# What makes an antibody fit this ThiS family protein? Going through the edits

The target is a ThiS family protein from Sporomusa.

Target sequence: MVLEVRLFATLRNYFPDKPGGVLSMEAAEGSTIDELIARLPLNPDEIKIIMVNGVQAQPGQALKSGDRVGLFPPVGGG

Starting antibody Fv, heavy and light chains: VH: EVQLVESGGGLVQPGGSLRLSCAASGLTISSNFMSWVRQAPGKGLEWVSVFTNSGKAYNADSVKGRFTISRDNSKNTLYLQMNSLRAEDTAVYYCARGVNIAEMDVWGQGTTVTVSS VL: DIQMTQSPSSLSASVGDRVTITCRASQSKGATRNWYQQKPGKAPKLLIYAASDLQSGVPSRFSGSGSGTDFTLTISSLQPEDFAIYYCQEFYLSSKTTTFGPGTKVDIK

All structures here are computed models, and every statement about binding is a prediction derived from scoring those modelled interfaces, not a lab measurement. Residue numbers run sequentially along each chain.

## Light CDR1 beside the target helix at E35, A38 and R39

The first mutant carried one edit, light T32Q. T32 sits in CDR-L1, where it only grazed target A38. In our computational screen, light T32Q was predicted to strengthen binding, so it was carried forward as the template. Q32 still made light contact, but now with both A38 and R39, plausibly because its side chain is longer. Heavy Y58, which was not edited, also gained packing against target N43.

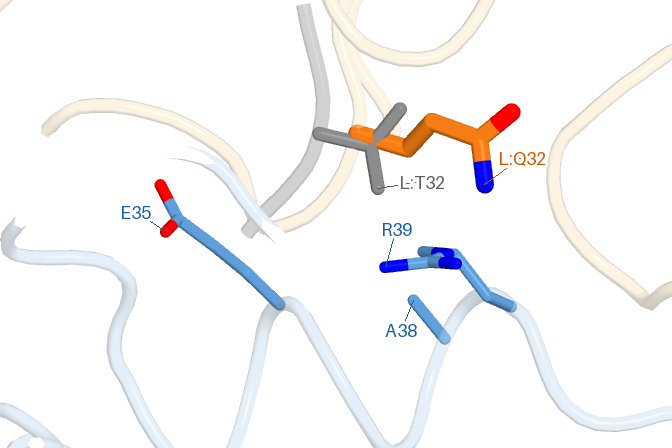
Light T32Q near target E35, A38 and R39, with the old side chain in gray, the new one in orange and the target in blue. Each close-up shows one of several predicted models, with close polar atoms joined by dashes; only those that persist from model to model count as bonds in the text.

Next came heavy T52I with light K29H/Q32D/R33N. In the template, heavy T52 packed against target N43 and light K29 formed a salt bridge with E35. Light Q32 brushed A38 and R39, and light R33 sat close to E35. Basically, this combination pushes predicted binding sharply downward, and the template stayed put. The model gave no trustworthy placement, so there are no new contacts to read. One likely factor is charge: the light-chain edits remove positive charge and add a negative one near acidic E35. The four edits can't be separated, though.

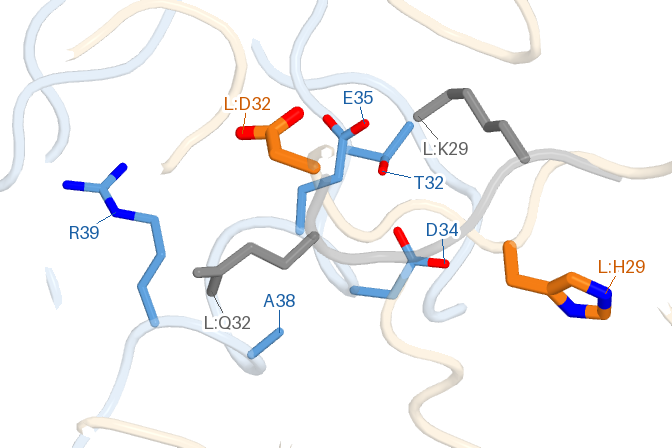
Light Q32D and K29H laid onto the earlier pose, near target T32, D34, E35, A38 and R39.

## Heavy CDR2 around target N43

This mutant combined heavy S54N/K56S/V99M. In CDR-H2, S54 lightly touched target Y14, N43 and E46, while K56 was near N43 and D45. V99, in CDR-H3, just reached P41. The heavy S54N/K56S/V99M variant shows better predicted binding, and all three edits joined the template. N54 now hydrogen-bonded to N43 and packed against N43 and E46, S56 also hydrogen-bonded to N43, and M99 stayed at the edge of P41. Small polar side chains probably suit polar N43, but the gain belongs to the trio, not to any one edit.

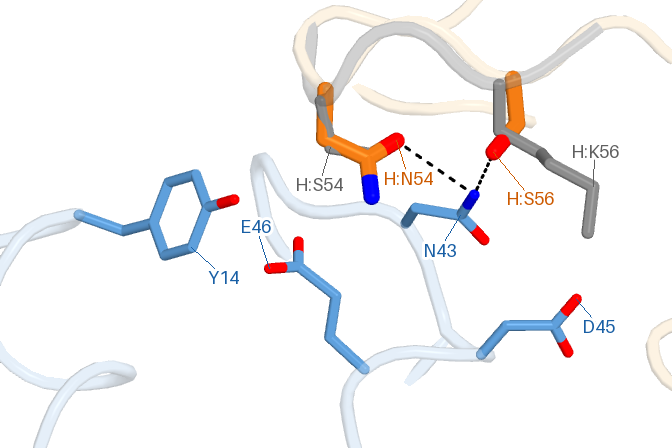
Heavy S54N and K56S near target Y14, N43, D45 and E46.

## Heavy CDR3 over target A38 and R39

Heavy A102Y was tested alone. A102 is in CDR-H3, and its small side chain made only slight contact with target A38. If the binder is given heavy A102Y, it will likely bind the target much worse, so A102 was kept. No reliable pose came out, which means Y102's contacts are unknown. Bulk is the likely problem, since tyrosine is far larger than alanine.

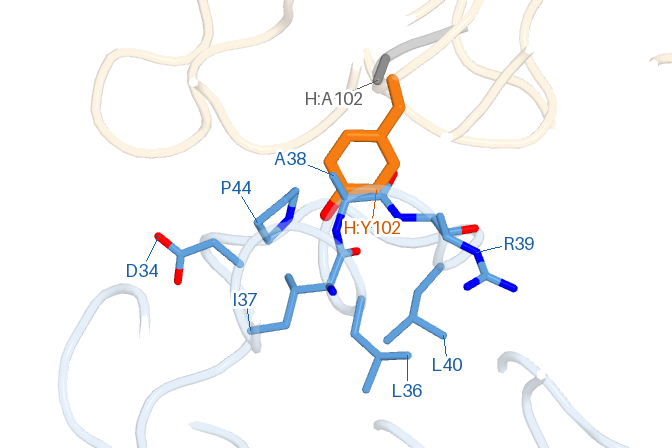
Heavy A102Y laid onto the earlier pose, near target D34, L36, I37, A38, R39, L40 and P44.

Then came heavy T52K/A102V with light F91I/L93H. Heavy T52 packed against N43 and heavy A102 skimmed A38. From CDR-L3, light F91 covered A38 while light L93 packed against D34 and P44. In our computational screen, this set was predicted to weaken binding severely, and the template was unchanged. The modelled complex was too uncertain to assign replacement contacts. Swapping greasy L93 for more polar histidine may have hurt packing at P44, but the other three edits could matter just as much.

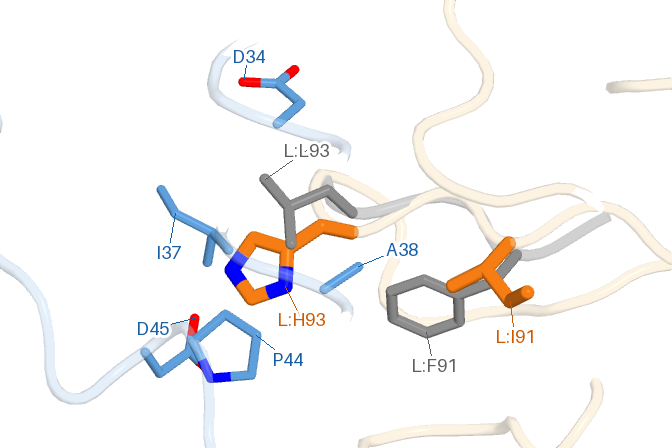
Light L93H and F91I laid onto the earlier pose, near target D34, I37, A38, P44 and D45.

Heavy N100D was another single edit. N100, in CDR-H3, packed against target A38 and R39. Basically, heavy N100D pushes predicted binding a long way downward, and N100 stayed. This one is a surprise on charge alone, because an aspartate next to an arginine sounds helpful. With no dependable pose for D100, the contacts don't explain the drop.

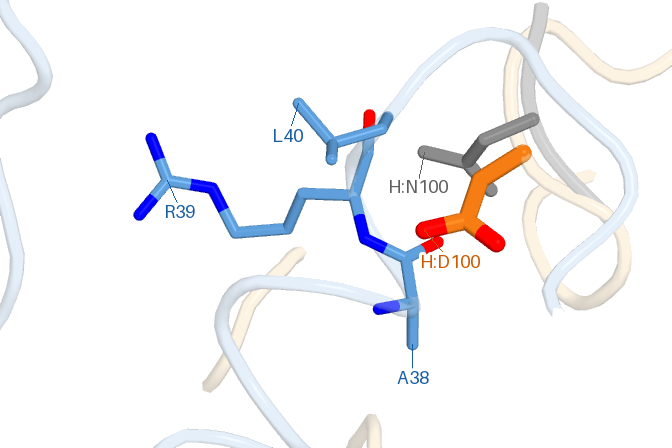
Heavy N100D laid onto the earlier pose, near target A38, R39 and L40.

## Both chains across target E35, A38 and N43

Light K29E/D53L/F91Y came next. K29 held its salt bridge with target E35, F91 packed against A38, and D53, in CDR-L2, had no lasting contact with the target. The light K29E/D53L/F91Y variant shows far poorer predicted binding, so none of it was kept. Again, the new side chains couldn't be placed with confidence. K29E replaces an attraction to E35 with a likely repulsion, which could account for part of the loss.

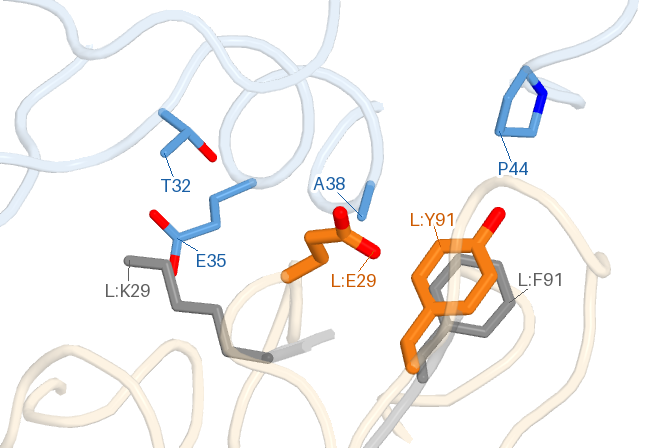
Light F91Y and K29E laid onto the earlier pose, near target T32, E35, A38 and P44.

The following mutant paired heavy N100F with light A31S/R33F/K96Q. Heavy N100 packed against A38 and R39, and light A31 against D34. Light R33 was now salt-bridged to E35, and light K96 to D45, with K96 also packing against P44. If the binder is given these four edits, it will likely bind the target much worse; the template carried on. The binding position was left unresolved. Losing two positive charges that faced E35 and D45 is a reasonable suspect, though not an isolated one.

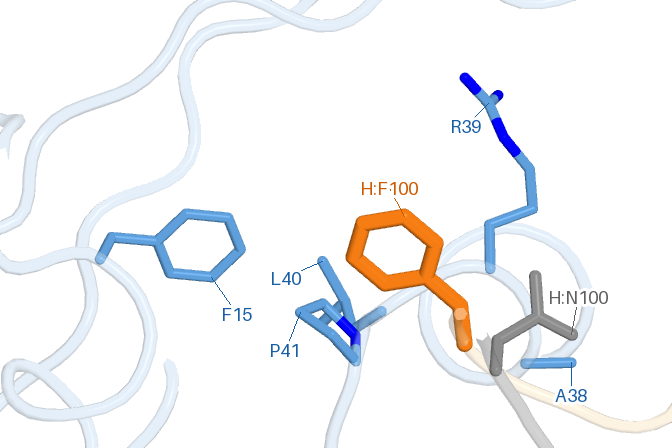
Heavy N100F laid onto the earlier pose, near target F15, A38, R39, L40 and P41.

Heavy S56T/N100D/I101V brought D100 back in company. S56 hydrogen-bonded to N43, N100 packed against A38 and R39, and I101 packed against P44. In our computational screen, the trio was predicted to weaken binding by a large margin, and it was dropped. Here the binder settled in a different pose. D100 did form a salt bridge with R39, V101 moved onto M25 and R39, and T56 lost lasting contact with the target. One new salt bridge apparently didn't make up for the contacts left behind at N43 and P44.

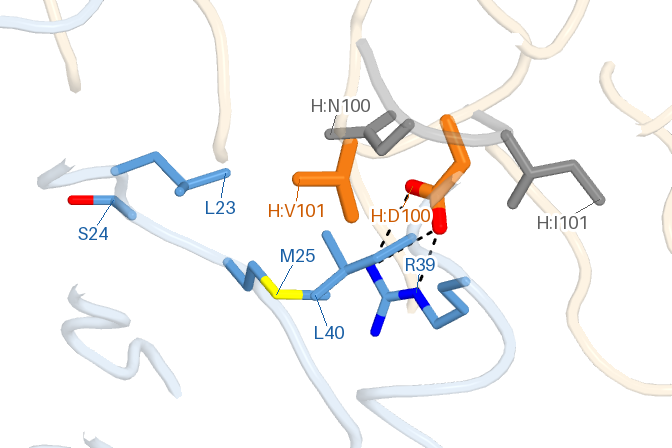
Heavy I101V and N100D, with the old binder laid onto the new pose, near target L23, S24, M25, R39 and L40.

Heavy F33L/S56V was combined with light K29Y. Heavy F33, in CDR-H1, packed against P41 and L42, heavy S56 hydrogen-bonded to N43, and light K29 was paired with E35. Basically, the combination pushes predicted binding steeply downward, leaving the template as it was. No new contacts could be assigned. Valine's side chain can't replace serine's hydrogen bond and tyrosine lacks lysine's positive charge, so either change may have contributed, as may F33L.

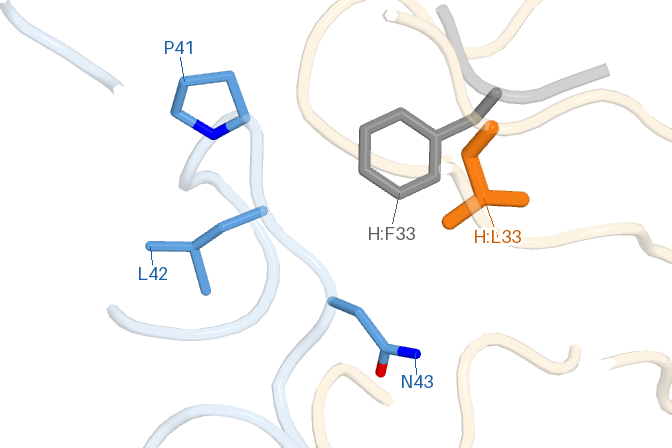
Heavy F33L laid onto the earlier pose, near target P41, L42 and N43.

Heavy M99Y then joined light A31G/Q32S/L93Y. Heavy M99 was marginal at P41, while light A31 packed against D34 and light L93 against D34 and P44. Light Q32 was now hydrogen-bonded to the backbone of A38. The four-edit variant shows far poorer predicted binding, and the template held. Its pose was not reliable enough to interpret. Serine is shorter than glutamine and may not reach A38 in the same way, but that is only one of four possible causes.

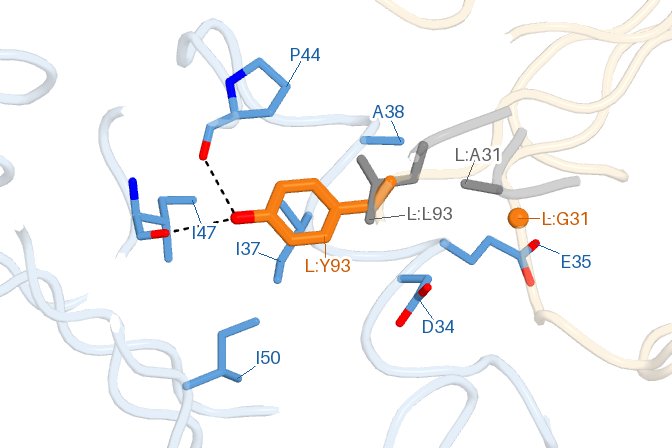
Light L93Y and A31G near target D34, E35, I37, A38, P44, I47 and I50.

Heavy E103W with light K29I/A31G/R33K came after that. Heavy E103 had no steady partner on the target. Light K29 and R33 both formed salt bridges with E35, and light A31 packed against D34. If the binder is given this set, it will likely bind the target much worse, so all four edits were discarded. The fate of the old contacts is unclear without a dependable pose. K29I removes a positive charge facing E35, a plausible weakness even though R33K keeps its charge.

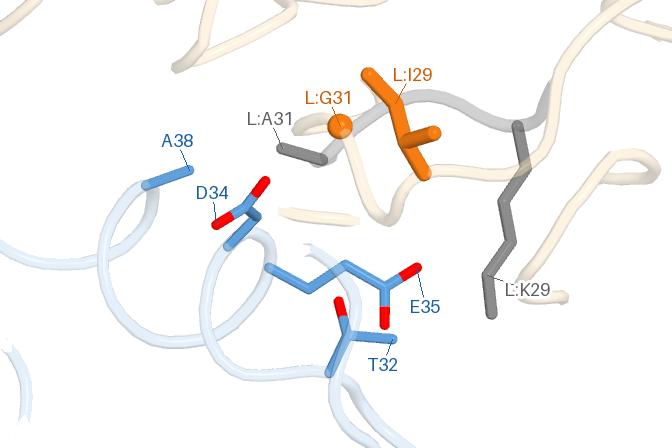
Light A31G and K29I near target T32, D34, E35 and A38.

## The two CDR3 loops, and N43 again

Heavy N32S/A102S/E103I was combined with light S94W. Heavy N32 and E103 and light S94 had no steady contact with the target, and heavy A102 only grazed A38. In our computational screen, this set was predicted to strengthen binding, and all four edits entered the template. W94 packed against D34, I37, P44 and I50 and hydrogen-bonded to D34. Heavy S102 hydrogen-bonded to the backbone of A38. Light L93 gained packing on I37 and A38, while light K96 lost its packing on P44. Tryptophan's large aromatic surface likely helped, but its share can't be separated; heavy S32 and I103 still had no steady contact.

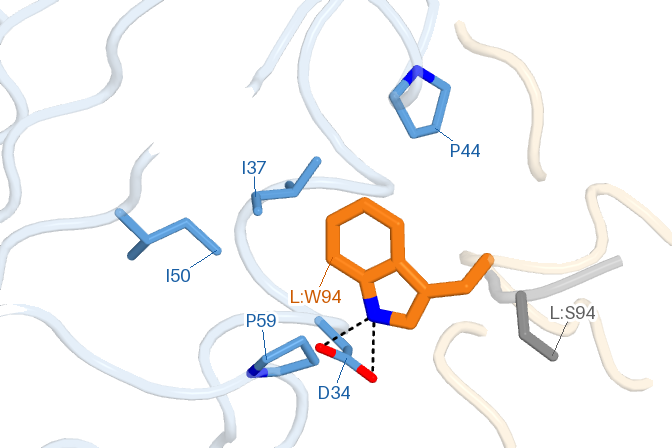
Light S94W near target D34, I37, P44, I50 and P59.

The next mutant had heavy T52D/N54E and light R33L/F91W. Heavy T52 packed against N43, and heavy N54 hydrogen-bonded to N43 while packing against N43 and E46. Light R33 paired with E35, and light F91 covered A38. Basically, these edits push predicted binding far downward, and the template was retained. The replacements had no confident placement. N54E puts a negative charge near E46, and R33L removes a positive one near E35, so unfavorable charge is a fair inference for the group.

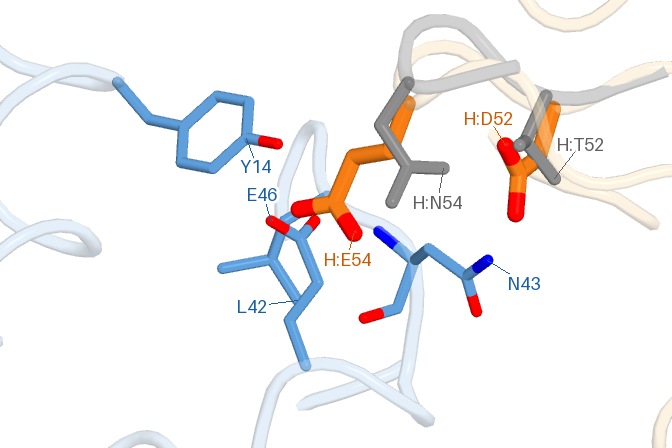
Heavy N54E and T52D laid onto the earlier pose, near target Y14, L42, N43 and E46.

Heavy F33L/Y58H/S102T followed. F33 packed against P41 and L42, Y58 packed against N43 and hydrogen-bonded to N43 and D45, and S102 hydrogen-bonded to the backbone of A38. The heavy F33L/Y58H/S102T variant shows much poorer predicted binding, so it went no further. The model left the new contacts unsettled. F33L and Y58H both give up a larger aromatic ring, which may have cost packing, but S102T can't be ruled out.

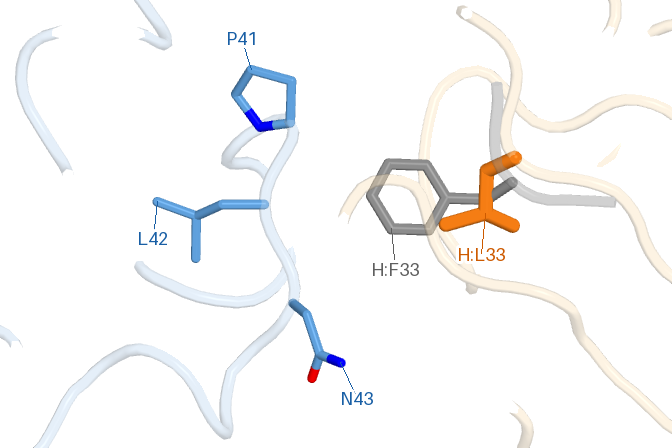
Heavy F33L laid onto the earlier pose, near target P41, L42 and N43.

Heavy N54H/S102N was combined with light F91I. Heavy N54 was bonded to N43 and packed beside E46, heavy S102 held the A38 backbone, and light F91 packed against A38. If the binder is given these three edits, it will likely bind the target far worse, and the template survived intact. With no reliable pose, the individual effects are hidden. F91I loses an aromatic ring over A38, a possible but unproven cause.

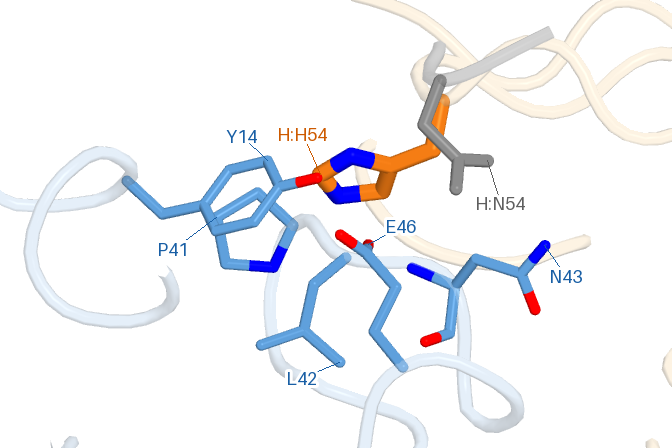
Heavy N54H laid onto the earlier pose, near target Y14, P41, L42, N43 and E46.

## The best design

The overall best is the template with heavy N32S/S54N/K56S/V99M/A102S/E103I and light T32Q/S94W. It is predicted to bind far better than the starting antibody, with a confident modelled interface.

Final sequence: VH: EVQLVESGGGLVQPGGSLRLSCAASGLTISSSFMSWVRQAPGKGLEWVSVFTNNGSAYNADSVKGRFTISRDNSKNTLYLQMNSLRAEDTAVYYCARGMNISIMDVWGQGTTVTVSS VL: DIQMTQSPSSLSASVGDRVTITCRASQSKGAQRNWYQQKPGKAPKLLIYAASDLQSGVPSRFSGSGSGTDFTLTISSLQPEDFAIYYCQEFYLWSKTTTFGPGTKVDIK

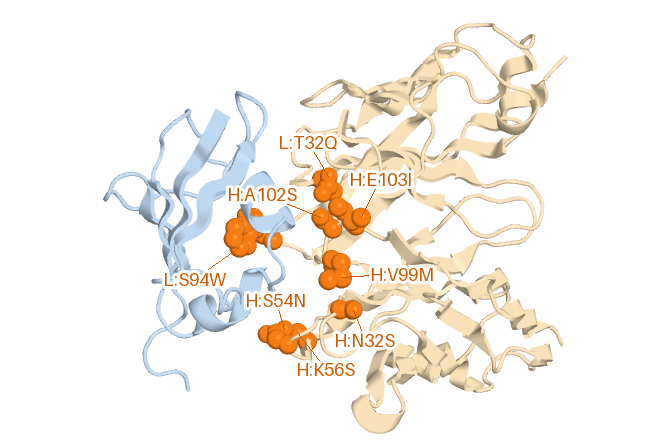
The whole final complex, with the target in pale blue, the binder in pale orange and the side chains that differ from the start as orange spheres.

## What this target wants from a binder

The predictions favor positive charge on the light chain opposite the target's acids: K29 and R33 near E35, and K96 at D45. Avoid acidic or neutral replacements at K29. R33K kept its charge yet appeared in a failing group, so charge may not be enough at R33.

Around N43, they favor heavy T52, N54, S56 and Y58, which combine compact polar groups with one aromatic. Changes there fared badly, but always in groups. Heavy F33 belongs over P41 and L42, and I101 against P44, with the same caution.

Near A38 and R39, keep heavy N100: N100D failed even alone. Position 102 seems to want something small. Tyrosine failed alone, and serine came with a gain, while valine, threonine and asparagine appeared only in losing groups.

On the light chain, keep F91 over A38 and L93 along D34, I37, A38 and P44, and give W94 room to cover D34, I37, P44 and I50. Q32 is the one helpful edit tested by itself. The rest of these lessons are good bets rather than settled rules.